Student: What surface does this 92-residue minibinder cover on its target, a DUF985 domain-containing protein?

The target sequence is: MQTADEFIQLLELEQHIEGGYYRSSYSSQSNFDQTRSLWSSIYFLLRTGEVSHFHRLTADEMWYFHAGESLTIYMISEQGELTTAQLGLNIAAGERPQFLVPKGCIFGSAMNQPGFSLVGCMVSPGFTFNDFELFNQETLMAMYPQHEDIIRRLSRNEG

The starting binder is: HHGHRSGREEREYRRARRRVLRLLRRIMEVARRGPSEGNHREIMALMKELKRTLLDNPDLNEDKEVQQLMAEAMDVMNRYNQQRLEALLHPQ

Folding the sequences together gives this model.
């Protein structure tokens, strides 16, 4: 198994301000509309102590496990319900190698164990910054206080 | 009888529900005016009260009108927070 540092170097992953490391991998040559391709994908890597912060897209996002330790995807639905998915290779333990995050969910992720997780993420229609919504911790706390613990883990305090 | 709230408990639930809906509508009203020191201070106070009311009344999380208005308020607050961040990064 290659190490996290080997994946970061060889795949030329960049540290992301939202946490973890990423790099755009593929994008369709066909377009959905004037601003978006039909689909696009990234590599995404989390290490111990890093999180993907709570955000939302107007596109469905497929997650594909590639290497490392399993991770948990946390999702808050439009109805405010918290659900989780375990992304990994231990099928017998309820982990899934791939998972669909539906559009409109507020979602993030964190490692289950020390180590790293390398995944692929694909969105359709293709990603644009106009579709990316970052969520403020104080707003999430006010609206979904029943989920305070995970909100503190997966959101930024912007004051 | 189907095992439901007492009369006192039902009145308390309905009162809390009305409060949450009013708080959400007021948050959205203030946030739509855009970021300012006064608006931000009012929104923070409203959000503190909203959090307290929801924690005291967890059954409201299953109320469909509350859920719908919450989603709308999240959209309005997300736009407000984005405007506030832009103003901080591009001062005059």
């Amino acid at each position: 198994m290659q190490t996290a540092d080997e994946f970061i170097q060889l795949l030329e992953l960049e540290q992301h301000i939202e946490g973890g490391y990423y790099r755009s991998s593929y994008s369709s040559q066909s377009n959905f509309d004037q601003t978006r391709s039909l689909w696009s994908s990234i590599y995404f890597l989390l290490r111990t102590g890093e999180v993907s912060h709570f955000h939302r897209l107007t596109a469905d996002e497929m997650w594909y496990f590639h290497a490392g330790e399993s991770l948990t995807i946390y999702m808050i639905s439009e109805q405010g319900e918290l659900t989780t998915a375990q992304l990994g290779l231990n099928i017998a333990a309820g982990e899934r190698p791939q998972f669909l995050v539906p559009k409109g969910c507020i979602f993030g992720s964190a490692m289950n164990q020390p180590g790293f997780s390398l995944v692929g993420c694909m969105v359709s229609p293709g990603f644009t910054f106009n579709d990316f919504e970052l969520f403020n911790q104080e707003t999430l706390m006010a609206m979904y206080p029943q989920h305070e613990d995970i909100i503190r883990r997966l959101s930024r305090n912007e004051g | 009888h189907h095992g439901h709230r007492s009369g006192r408990e039902e009145r308390e639930y309905r009162r809390a529900r009305r409060r949450v809906l009013r708080l959400l509508r007021r948050i959205m009203e203030v946030a739509r005016r855009g970021p300012s020191e006064g608006n931000h201070r009012e929104i923070m106070a409203l959000m503190k009260e909203l959090k307290r009311t929801l924690l005291d009344n967890p059954d409201l999380n299953e109320d469909k009108e509350v859920q719908q208005l919450m989603a709308e308020a999240m959209d309005v607050m997300n736009r407000y927070n984005q405007q506030r961040l832009e103003a901080l990064l591009h001062p005059q």

Tutor: Mainly a short helix and its flanking loops, from target F135 to P145, with R56 and Q79 nearby. The binder lays its second and fourth helices over this patch. Every structure and binding outcome here is a computed prediction, not a measurement.

Student: How would Q67T+R84S change the binder's engagement with the target?

Tutor: It is predicted to weaken engagement greatly. On helix 4, binder Q67 rests against target Q79, while binder R84 only grazes target E158 and G159. The mutant has no reliable bound model, and neither edit can be blamed alone. The starting design remains the current lead.

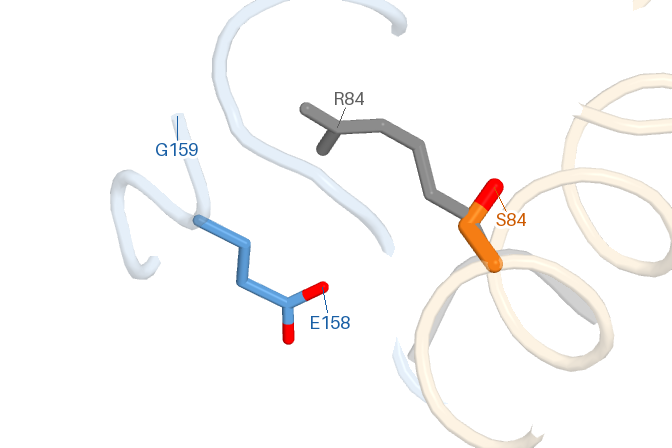
R84S near target E158 and G159, with the old side chain gray, the new one orange and target residues blue. Only one of the repeated predictions is pictured each time, with dashes for its possible hydrogen bonds; the text follows the consensus of the predictions, so the two can differ.

Student: What is the expected binding outcome of K51S?

Tutor: Probably diminished binding, so it is set aside. Binder K51, on helix 2, lies against target P145, close to the like charge of target R152. Serine would remove that repulsion but may be too short to reach the proline. Its actual placement is uncertain.

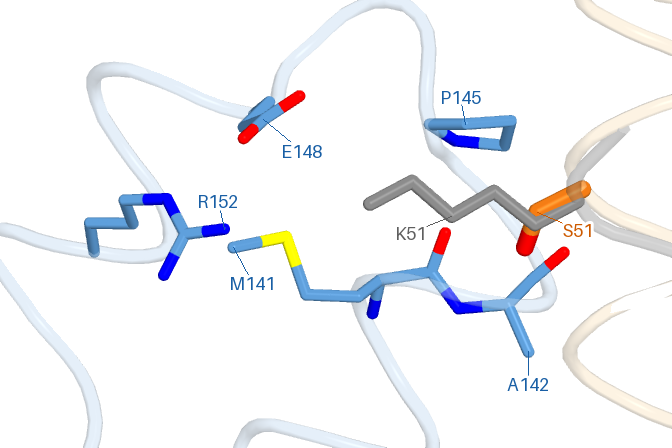
K51S with target M141, A142, P145, E148 and R152.

Student: Does D75Y improve affinity for the target?

Tutor: No, predicted affinity drops sharply. Binder D75, on helix 4, forms a salt bridge with target R56, though it also sits near the acidic target E133. No dependable pose emerges for tyrosine, which presumably suffers from giving up the charge and adding a bulky ring.

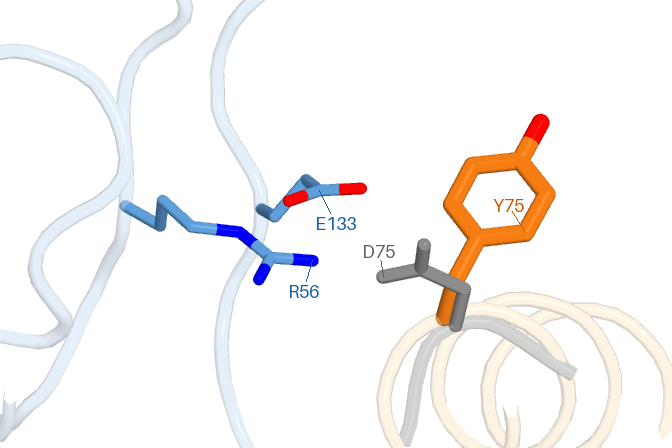
D75Y with target R56 and E133.

Student: Does the M74V mutant lose or gain affinity relative to the current lead?

Tutor: It gains predicted affinity and becomes the current lead. Binder M74, on helix 4, touches target F135, T139, L140, M143 and Y144. Valine keeps only F135, M143 and Y144, so extra contact is not the explanation. Perhaps a compact, less flexible side chain fits this hydrophobic patch more easily.

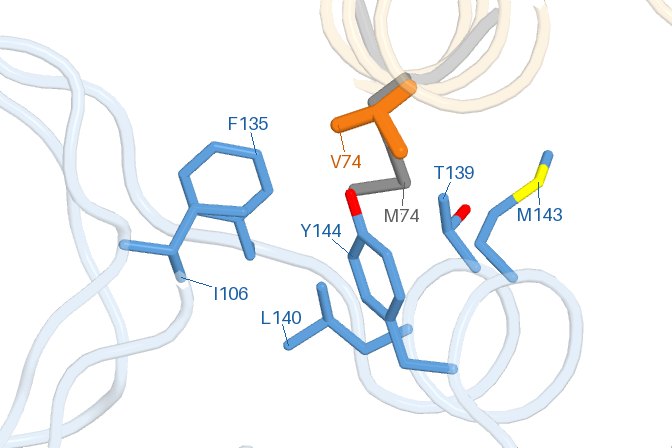
M74V with target I106, F135, T139, L140, M143 and Y144.

Student: With V74 in place, how would L54V+R84A change engagement?

Tutor: It weakens modelled engagement greatly. Binder L54, on helix 2, leans on target P145, and binder R84 just brushes target G159. The shorter valine may fall short of the proline, but the mutant cannot be placed with confidence and the edits are not separated.

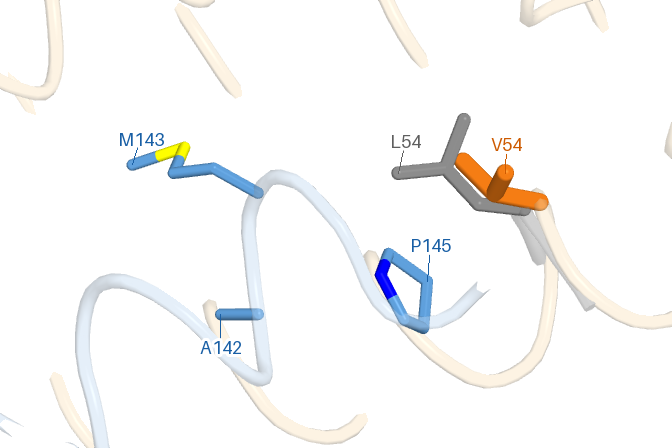
L54V with target A142, M143 and P145.

Student: What outcome is expected from L54Y+M70I?

Tutor: Probably much diminished binding. Besides replacing the leucine against target P145, this changes binder M70, which reaches from helix 4 to target M143 and Y144. Tyrosine could crowd the interface, or branched isoleucine could fit poorly. With paired edits and no trustworthy pose, both remain guesses.

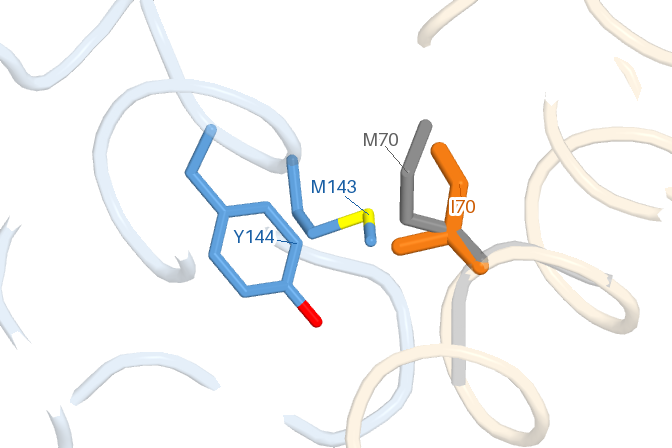
M70I with target M143 and Y144.

Student: Does L50Q+A73S improve affinity?

Tutor: No, computed affinity falls steeply. Binder L50, on helix 2, covers target A142 and M143, and binder A73 meets that same methionine from helix 4. The new contacts are unresolved, but both edits put polar groups on a nonpolar surface, where burying them is likely to be costly.

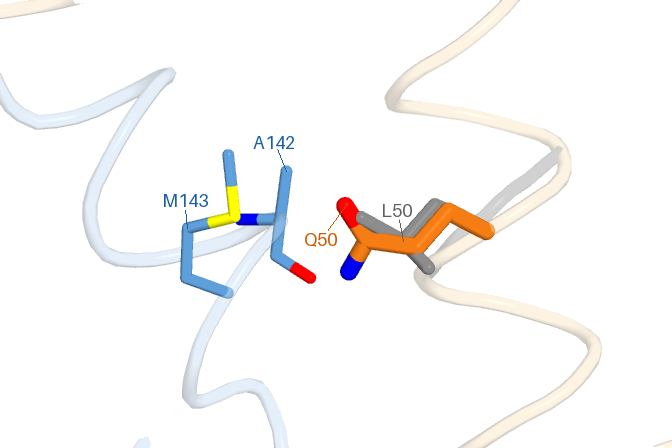
L50Q with target A142 and M143.

Student: Does L50W+N78I lose or gain affinity?

Tutor: It is predicted to lose a great deal, and no clear bound arrangement emerges. Tryptophan may be too large for the space binder L50 fills. Binder N78, on helix 4, touches target E133 and F135 and makes a hydrogen bond to E133, which an isoleucine side chain cannot do. Either edit could be responsible.

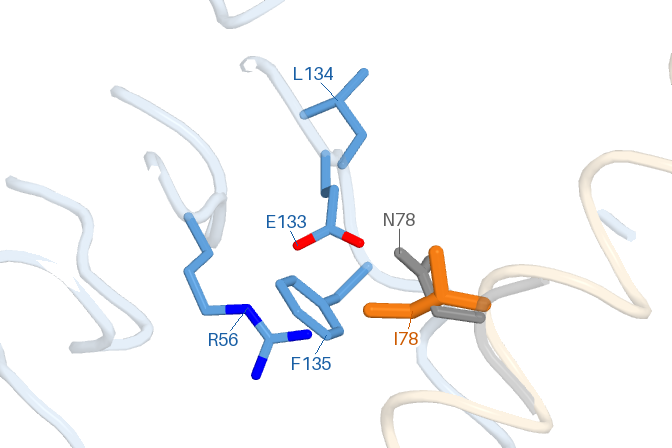
N78I with target R56, E133, L134 and F135.

Student: How would M47F change engagement?

Tutor: Predicted engagement becomes far weaker. Binder M47, on helix 2, lies along target E138 and A142. The mutant's pose is uncertain, but I would infer that a rigid ring cannot follow the target helix as flexible methionine does, even though both are hydrophobic.

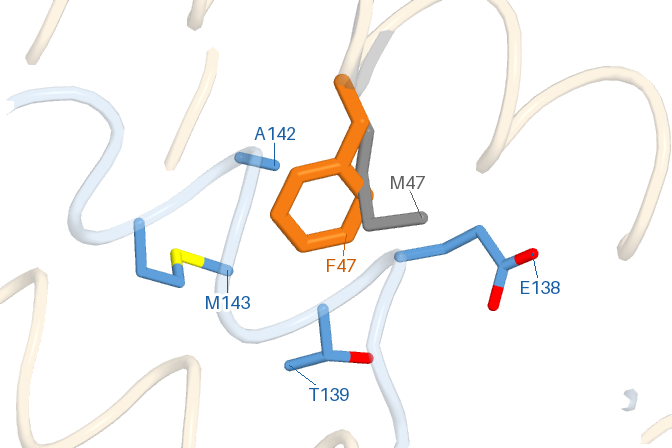
M47F with target E138, T139, A142 and M143.

Student: What is the expected outcome of K51L?

Tutor: Probably much diminished binding, with no settled pose. Leucine might seem a good partner for target P145, and it carries no charge to repel target R152. The outcome suggests that binder K51 offers something beyond a greasy surface, perhaps its reach or its charged tip.

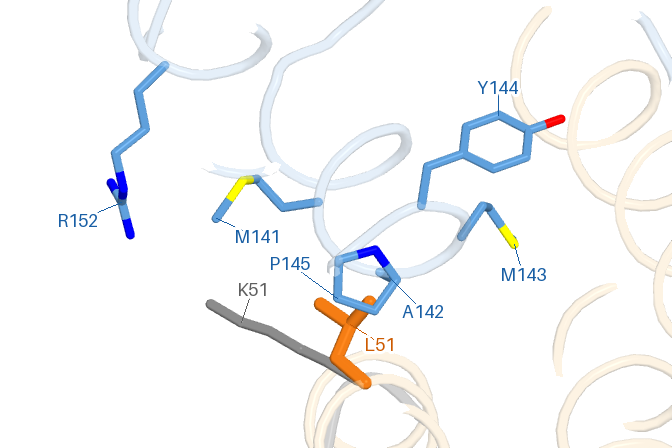
K51L with target M141, A142, M143, Y144, P145 and R152.

Student: Does K51A improve affinity?

Tutor: No, predicted affinity drops heavily, and the mutant has no reliable placement. Alanine removes most of the side chain that meets target P145. Serine, leucine and alanine all lack lysine's length and charge, so their losses cannot tell us which property matters.

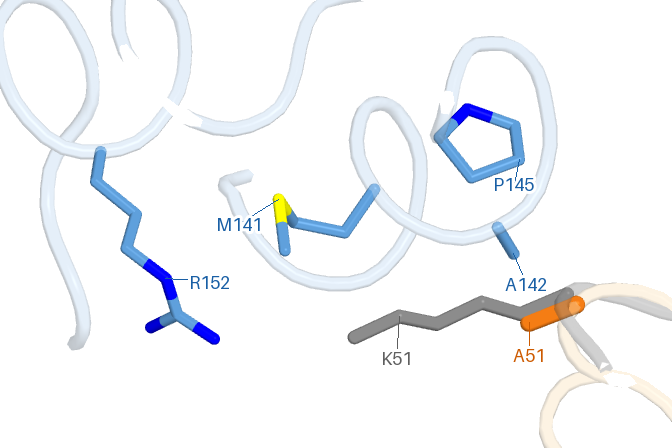
K51A with target M141, A142, P145 and R152.

Student: Does M44N lose or gain affinity against the current lead?

Tutor: It loses substantially in the prediction. Binder M44, on helix 2, rests on target E138. Asparagine is shorter and polar and may give up that contact, but without a credible bound model the cause stays open.

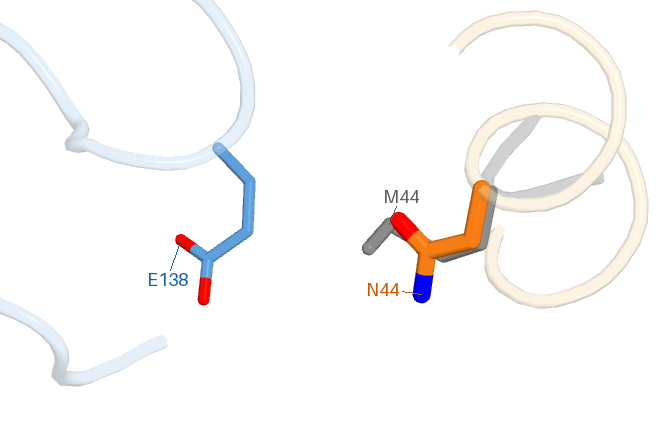
M44N with target E138.

Student: How would D75G change engagement?

Tutor: It weakens computed engagement. The salt bridge from binder D75 to target R56 disappears, and glycine hardly reaches the arginine. Glycine may also loosen the helix, but the loss with tyrosine as well suggests that the charge pair matters. The current lead still carries only M74V.

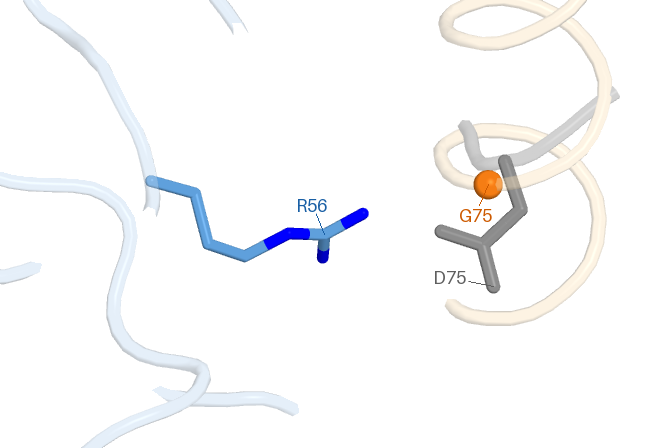
D75G with target R56.

Student: What should we expect from M44D+M70K?

Tutor: Probably much improved binding: the predicted gain is large, and both edits join the current lead. Binder K70 keeps methionine's contacts with target M143 and Y144 and adds a hydrogen bond to the M143 backbone. Lysine suits such a spot, having a hydrocarbon stem and a tip that can donate to a carbonyl. Binder D44 trades contact with target E138 for a like charge beside it, which looks unfavorable. The contacts point toward K70, but neither edit appears alone, so the credit cannot be assigned.

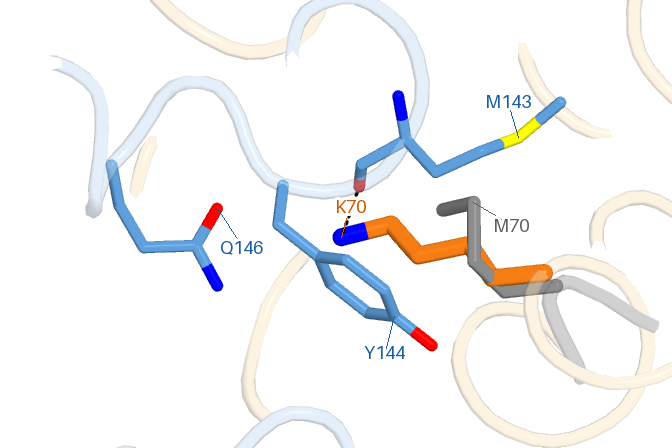
M70K with target M143, Y144 and Q146.

Student: Does K70R improve affinity?

Tutor: Yes, predicted affinity improves, and this mutant becomes the current lead. Binder R70 retains lysine's contacts and adds a hydrogen bond to the backbone of target Q79. Its broad guanidinium group plausibly helps by bridging separate stretches of the target. Elsewhere, binder N61 on helix 3 gains a hydrogen bond to target Q146, while binder L50 loses contact with target A142.

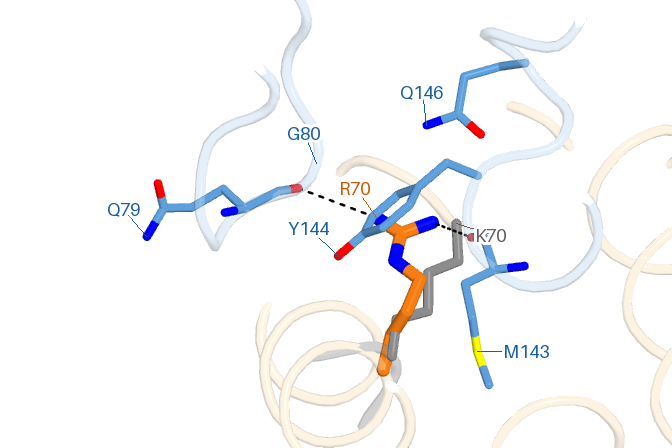
K70R with target Q79, G80, M143, Y144 and Q146.

Student: Does V74I lose or gain affinity?

Tutor: Neither: predicted affinity is about the same, so valine stays. Isoleucine touches the same target residues, F135, M143 and Y144, while binder R70 loses its hydrogen bond to target Q79. The site seems to tolerate the extra carbon without a net benefit.

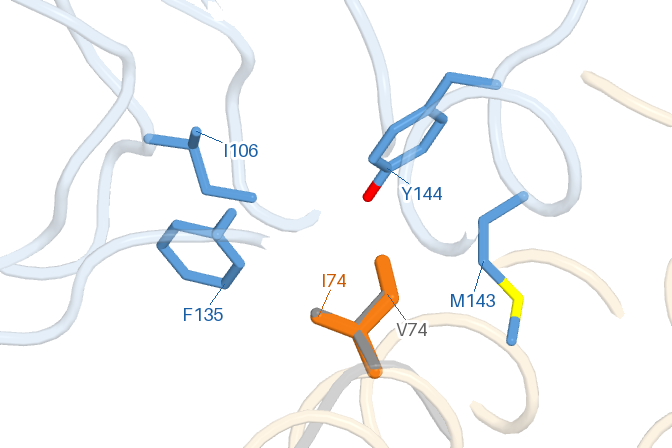
V74I with target I106, F135, M143 and Y144.

Student: Which design ranks best overall?

Tutor: The one carrying M44D+M70R+M74V, which is predicted to bind far better than the start and has a confidently modelled interface.

Its sequence is: HHGHRSGREEREYRRARRRVLRLLRRIMEVARRGPSEGNHREIDALMKELKRTLLDNPDLNEDKEVQQLRAEAVDVMNRYNQQRLEALLHPQ

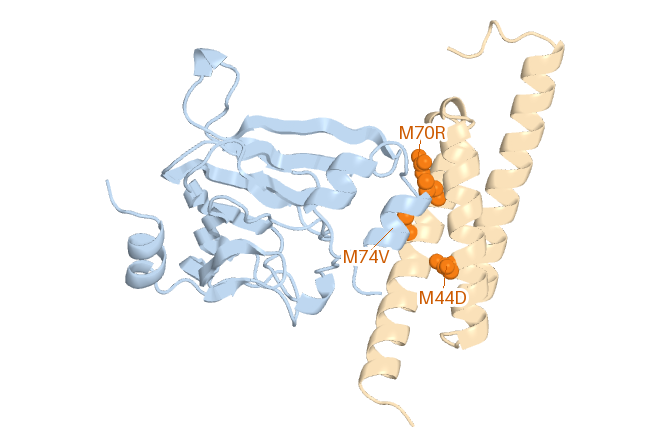
The whole final complex, with the target pale blue, the binder pale orange and the side chains that differ from the start as orange spheres.

Student: What does this target want from a binder?

Tutor: The predictions favor a closely fitted nonpolar center. Binder L24, L50 and A73 gather around target M143, binder M47 covers target A142, and binder L54 and L55 meet target P145. At binder position 74, valine or isoleucine suits target F135, M143 and Y144. Position 70 favors a long side chain that donates hydrogen bonds to the target backbone, with arginine ahead of lysine.

Around that center, they favor binder D75 paired with target R56, and binder K51, which in the final model touches target P145 and forms a salt bridge with target E148 despite the nearby R152. Binder N61, Q67, N78 and N81 complete the polar rim. Binder position 44 is unresolved, since asparagine fares badly alone and aspartate appears only alongside an edit at 70.

The predictions argue against aromatic rings at binder 47 or 75, removing the acid at 75, and shorter, uncharged residues at 51. Less firmly, because the evidence comes from paired edits, they discourage polar side chains at binder 50 and 73 and resizing the leucines at 50 and 54.